Our target is a flagellar basal body-associated FliL family protein from Thiohalophilus sp.: MKPRVLFALLVPLLLAPPLWAEDEEDKSEAEEQAAPVVYTAMQPALVVNVNDKGRVRHMQVSVQLKLSDKTIEQYIQQYNPALRHELVMLLSDQPVKKLTSAQGKITLRDEALSALQKVMQEHIQLPAIEAVYFTEMVIQ

Our starting design is an 80-residue minibinder: MELEFFLFDLESGRALSIHIDDDGVTVEVYDFDPLDDEFELKETYTMSIDELEKFIREYFPDVDDYTYKRIRRILRKFLR

Let's look at the site. The binder's first strand pairs with a target strand, so that its Glu4, Phe6 and Phe8 make backbone hydrogen bonds to the target's Ile139, Met137 and Thr135. On one side, the binder's third and fourth strands meet a target helix carrying Ile106, Arg109 and Asp110. On the other, its second helix reaches the target's Glu136 and Val138.

Every structure and outcome here is a computational prediction, and none comes from an assay. We compare each design with the best so far, which we call the parent sequence.

We begin with F6N, D37W and T67M, which seem to diminish predicted affinity greatly. The binder's Phe6 lies against the target's Lys105 and Met137, and its Asp37 forms a salt bridge with the target's Arg109. The variant can't be placed reliably, so we can only infer that losing the ring, the charge or both is costly.

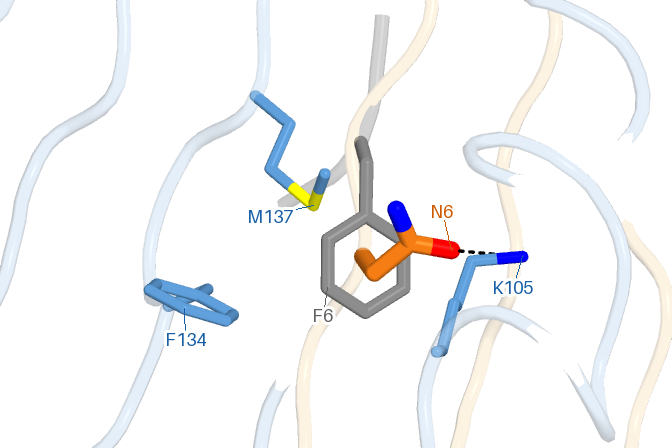
F6N near the target's Lys105, Phe134 and Met137, with the old side chain in gray, the new one in orange and target residues in blue. Only one of the repeated predictions is pictured each time, with dashes for its possible hydrogen bonds; a bond that most other predictions lack is treated as absent in the text.

The predicted consequence of L7D, F8S, S17K and R70H is greatly weakened binding. In the parent sequence, Phe8 covers the target's Tyr133 and Thr135, while Leu7 and Arg70 meet its Glu136. No dependable complex emerges for the variant. Putting an acid beside that glutamate while removing its arginine partner looks unfavorable, as does shrinking a ring to serine.

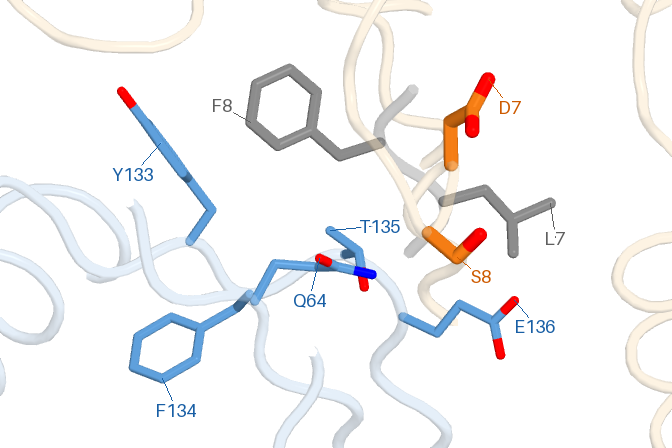
F8S and L7D laid onto the parent's pose, near the target's Tyr133, Thr135 and Glu136.

Should F5I, F39L and D62N be adopted, we predict the target will be held more tightly. The binder's Ile5 keeps the contact with the target's Val138. On the fourth strand, Leu39 reaches the target's Ala102 as well as Ile106, so leucine may fit this helix better than a flat ring does. Asn62 sits in a binder loop with no lasting target contact. We can't divide the credit, and all three mutations enter the parent sequence.

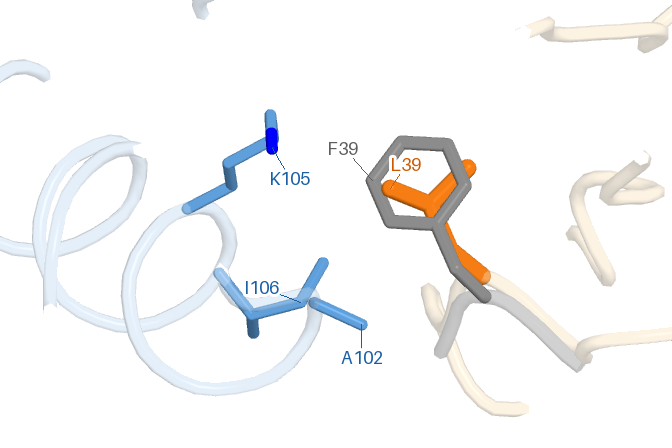
F39L beside the target's Ala102, Lys105 and Ile106.

Probably, L3P, E4A, I5S and D37F leave the modelled binder gripping far less tightly. The binder's Leu3, Glu4 and Ile5 lie along the target's Gln140, Ile139 and Val138, and the variant has no trustworthy bound position. Proline suits strands poorly, and alanine and serine offer little surface, so the pairing may fray.

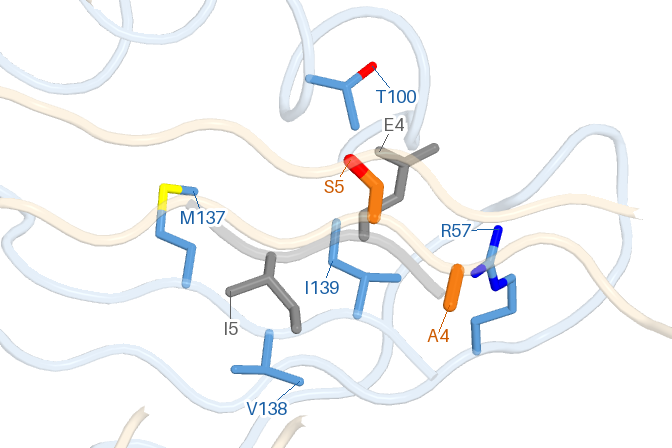
I5S and E4A laid onto the parent's pose, near the target's Thr100, Val138 and Ile139.

In our computational screen, E2D, L3I, F8H and L10W are predicted to weaken binding. The binder's His8 keeps its backbone bond but loses the packing against the target's Tyr133 and Thr135. In the following loop, Trp10 misses the target's Tyr39, which leucine reaches. The other two mutations keep their attractive contacts, so suspicion falls on this patch.

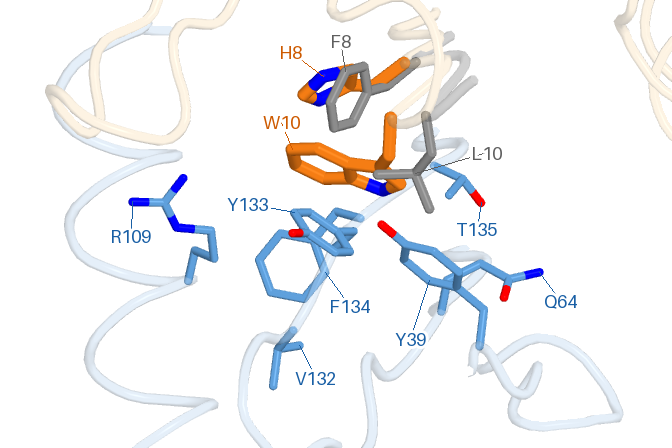
L10W and F8H among the target's Tyr39, Gln64, Tyr133 and Thr135.

For the variant with L3I, F6Q and L10F, we'd expect binding to be much weaker than the parent sequence's. There is no convincing complex to inspect. A polar glutamine may be a poor substitute for the ring against the target's Met137, though the bulkier residue at binder position 10 could also matter.

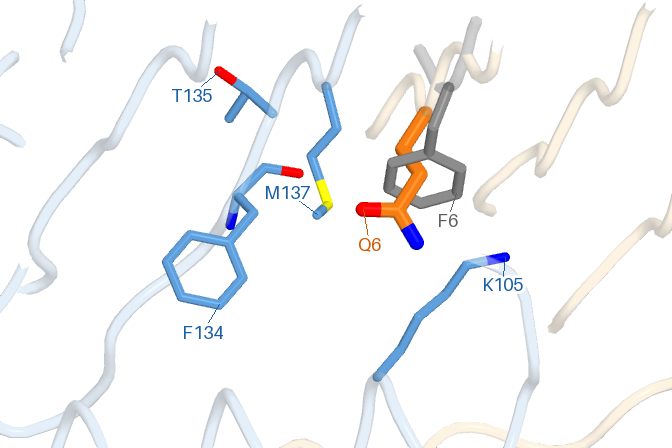
F6Q near the target's Lys105, Phe134 and Met137.

E4A, F6I, L39M and I74L seem to diminish computed affinity sharply. All four change contact residues, including those facing the target's Ile139 and Met137, and the bound arrangement becomes uncertain. Isoleucine is hydrophobic and suits strands, which hints that binder position 6 needs the ring's shape too.

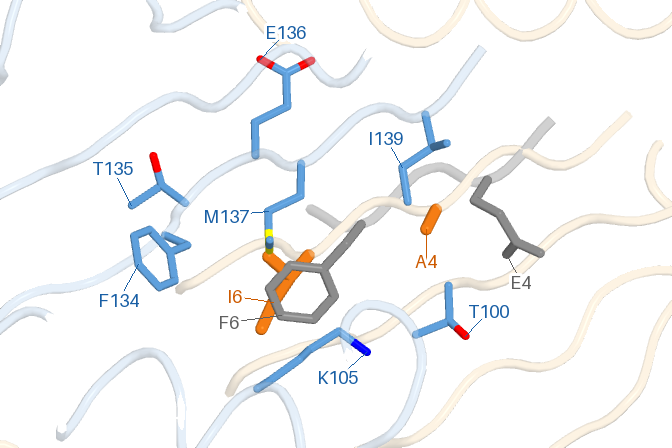
F6I and E4A near the target's Thr100, Lys105, Met137 and Ile139.

The expected consequence of E4D, Y30I and D37N is roughly preserved binding. The binder's Asp4 adds a salt bridge to the target's Arg57. Its Asn37 gives up the bridge to the target's Arg109 but replaces repulsion from Asp110 with a hydrogen bond. On the third strand, Ile30 loses tyrosine's contact with the target's Ala102. Gains and losses may cancel, and we keep the parent sequence.

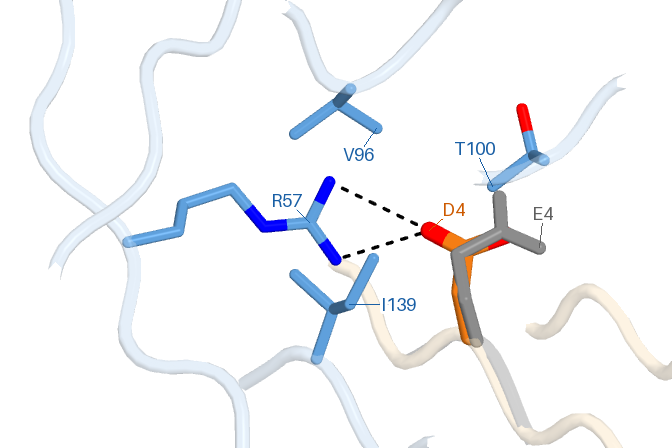
E4D beside the target's Arg57, Thr100 and Ile139.

Should L7V, F32R and E38L be adopted, we expect the target to be held about equally tightly. The binder's Val7 loses its packing with the target's Glu136, and its Arg32 leaves the target's Arg109 and only grazes Tyr133. Perhaps in compensation, the binder's Leu38 settles against the target's Ile106 and its Arg73 pairs with Glu136. None of these mutations is carried forward.

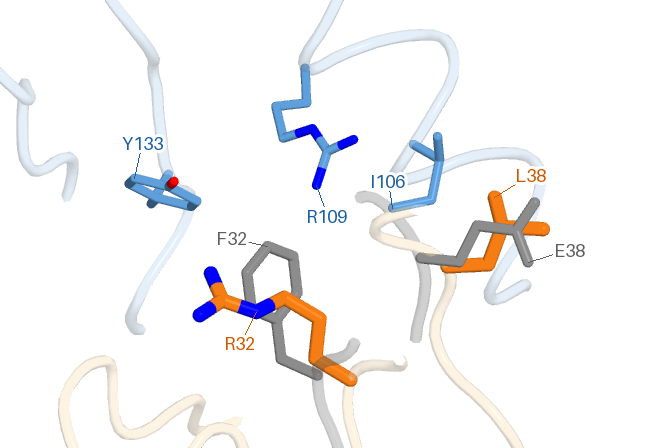
F32R and E38L near the target's Ile106, Arg109 and Tyr133.

By our prediction, L3N, E4D, Y30F and D37P probably leave the binder holding on far less tightly. The binder's Asn3 and Phe30 keep their partners, Asp4 again bridges to the target's Arg57, and Pro37 trades the bridge to the target's Arg109 for a backbone hydrogen bond. These contacts don't explain so large a drop.

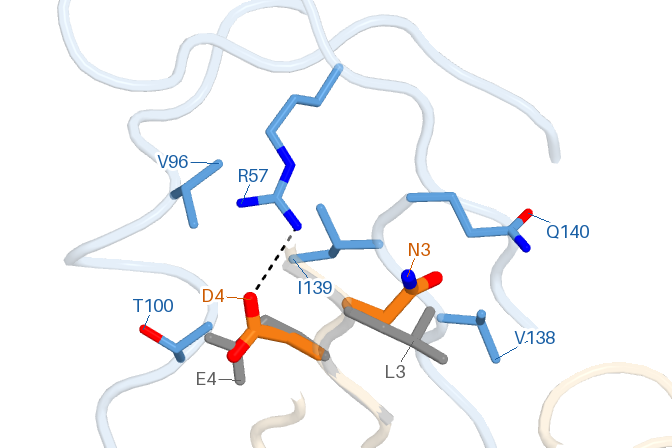
E4D and L3N beside the target's Arg57, Ile139 and Gln140.

In our screen, L3W, F8W and D37Y are predicted to weaken binding severely. Both tryptophans keep the old contacts, but Tyr37 cannot form the salt bridge with the target's Arg109. The binder's Tyr30 and Phe32 also come off the target's Ala102 and Tyr133, suggesting that added bulk disturbs the fit nearby.

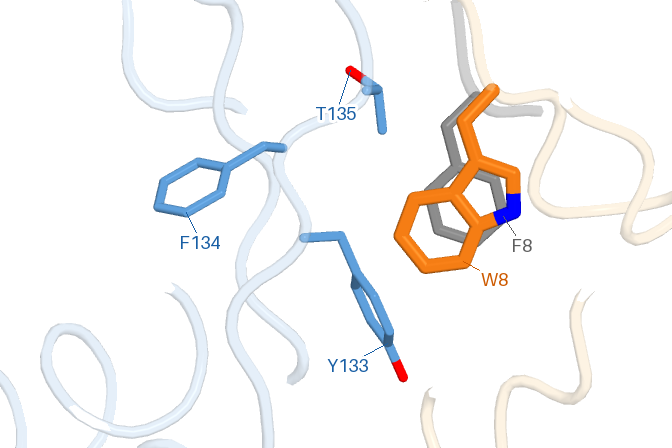
F8W beside the target's Tyr133, Phe134 and Thr135.

With L3I, L10E, S17L and I71M, we'd expect much weaker binding than the parent sequence's. The binder shifts on the target. Its Glu10 abandons the patch around the target's Tyr39 and Tyr133 to pair with Arg109, and its Glu2 lets go of the target's Arg57. A charge may be unwelcome where leucine nestles between tyrosines.

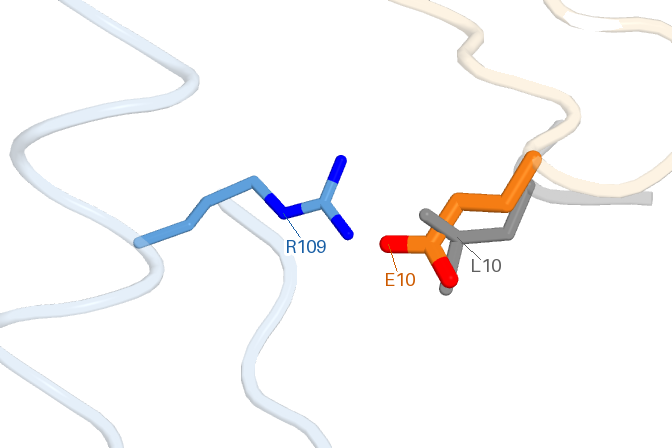
L10E and the target's Arg109, with the old binder laid onto the new pose.

F8N, E38Y and R70Y seem to diminish modelled affinity. The binder's Asn8 stays on the target's Thr135 but no longer reaches Tyr133. On the second helix, Tyr70 exchanges the salt bridge with the target's Glu136 for contacts with Gln60 and Val138. Those gains apparently don't cover the losses.

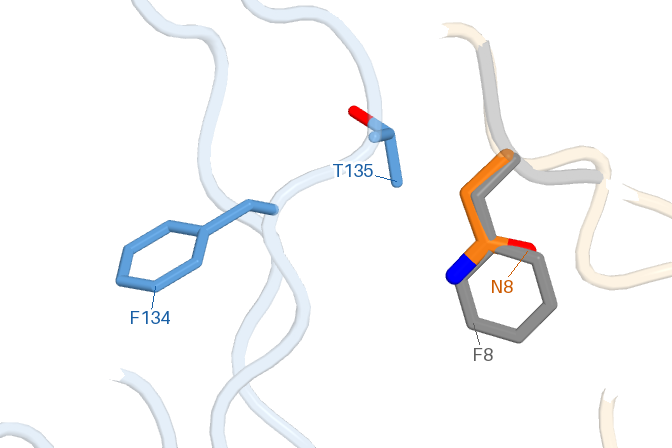
F8N near the target's Phe134 and Thr135, with the old binder laid onto the new pose.

The computed consequence of L3P, E4Q, L10A and R70P is much weaker binding. The binder's small Ala10 loses the target's Gln64 and Thr135, and the salt bridges to the target's Arg57 and Glu136 disappear. Prolines in a strand and a helix may also distort the binder itself.

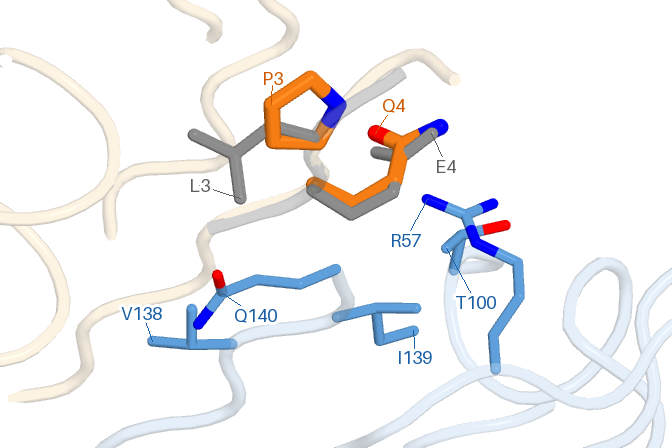
E4Q and L3P near the target's Arg57, Thr100, Ile139 and Gln140.

Should E4D, D37N, K54E and V63L be adopted, the target is predicted to be held more tightly. The binder's Asp4 gains the bridge to the target's Arg57 while keeping the strand pairing, and its Asn37 hydrogen-bonds to the target's Asp110. The other two positions make no sustained target contact. We have seen E4D and D37N break even alongside Y30I, so the difference may lie in keeping Tyr30 or in indirect effects of K54E and V63L. All four join the parent sequence.

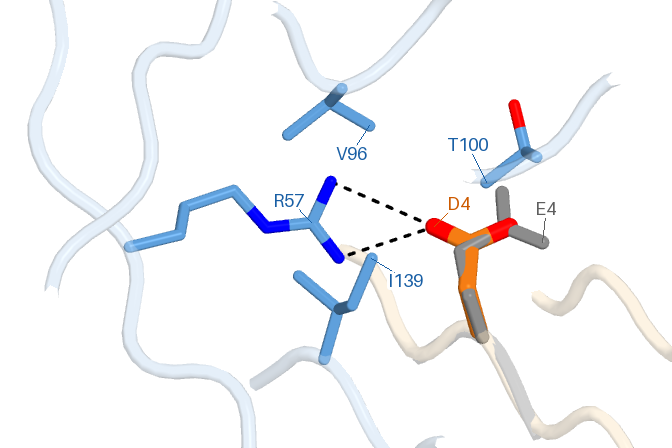
E4D among the target's Arg57, Val96, Thr100 and Ile139.

Probably, P34E, E38S and I74R leave the modelled binder attached about as tightly. The binder's Arg74 still lies against the target's Val138 and adds hydrogen bonds to Gln60 and Gln140. Contacts with the target's Arg57, Ile139 and Tyr133 thin out elsewhere, perhaps offsetting that gain. The parent sequence stays.

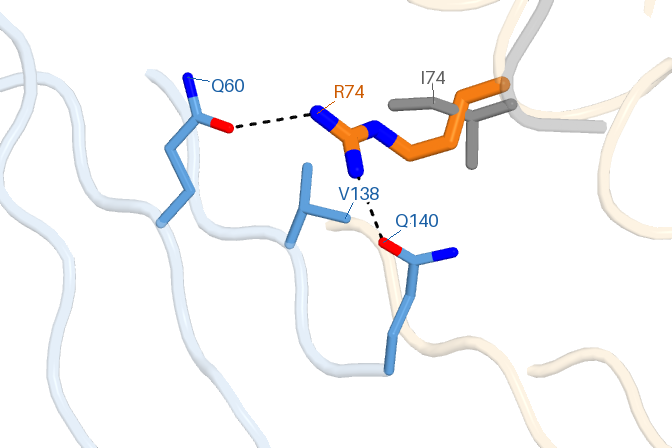
I74R beside the target's Gln60, Val138 and Gln140.

In our computational screen, E2R, D4Y, F6E and N37Y are predicted to weaken binding greatly. Both salt bridges to the target's Arg57 go, as does the hydrogen bond to its Asp110. The binder's Glu6 pairs with the target's Lys105 but stops packing against Met137. The new charge pair and tyrosine contacts appear to be poor compensation.

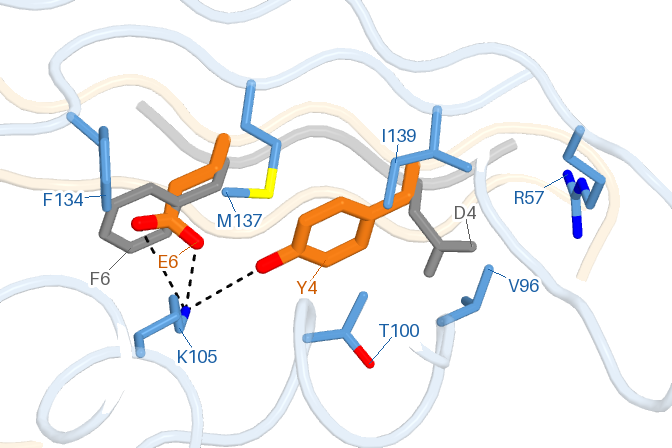
D4Y and F6E near the target's Arg57, Lys105, Met137 and Ile139.

For the variant with L3V, F6P, L7A and F32E, we'd expect binding far below the parent sequence's. We get no reliable complex, but chemistry suggests a reason. Proline has no amide hydrogen, so at binder position 6 it would compromise the backbone pairing with the target's Met137 as well as remove the ring.

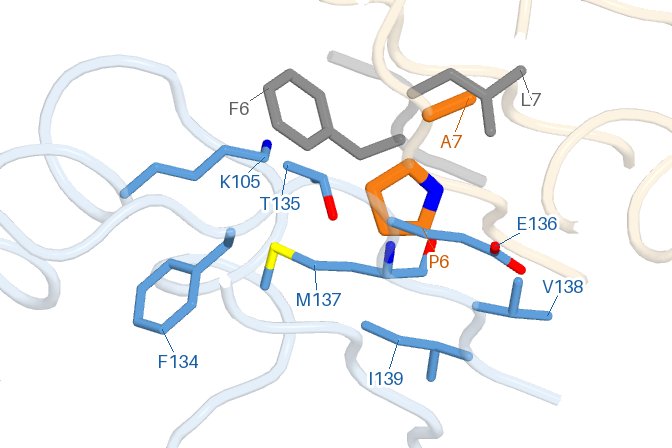
F6P and L7A laid onto the parent's pose, near the target's Lys105, Glu136 and Met137.

L3M, F8M, L10M and Y30I seem to diminish predicted affinity. The binder's Met8 and Met10 reach the same target residues as before, though flexible side chains may pay more to hold still. Its Ile30 again loses the target's Ala102, and its Glu2 loses a backbone bond to the target's Arg57, so several changes could contribute.

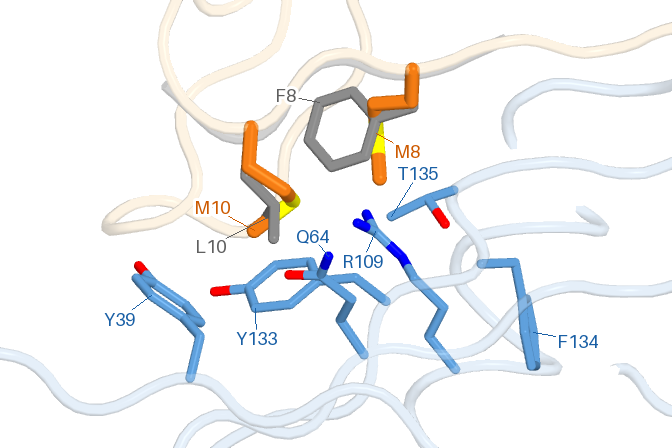
L10M and F8M among the target's Tyr39, Gln64, Tyr133 and Thr135.

That leaves our best design, which carries E4D, F5I, D37N, F39L, K54E, D62N and V63L and is predicted to bind far better than the start: MELDIFLFDLESGRALSIHIDDDGVTVEVYDFDPLDNELELKETYTMSIDELEEFIREYFPNLDDYTYKRIRRILRKFLR

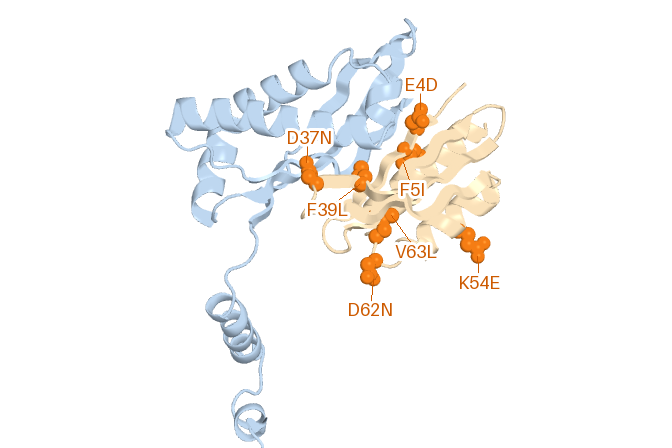
The final complex, with the target in pale blue, the binder in pale orange and side chains that differ from the start as orange spheres.

So what does this target want? The mutations come in groups, so our reading of any one position is an inference. The predictions favor a binder strand paired through positions 4, 6 and 8, with Phe6 against the target's Lys105 and Met137, and Phe8 and Leu10 over the patch around the target's Tyr133. Every design that replaces one of those three side chains fares worse.

Around that core, they favor acids at binder positions 2 and 4 for the target's Arg57, a neutral Asn37 beside the target's Asp110, and Tyr30 and Leu39 against the target helix. The best design also keeps Arg70 for the target's Glu136, while binder positions 32, 38 and 74 appear more forgiving. The predictions argue against prolines in the pairing strand, polar or charged residues at positions 6, 8 and 10, and extra bulk at 8 and 10.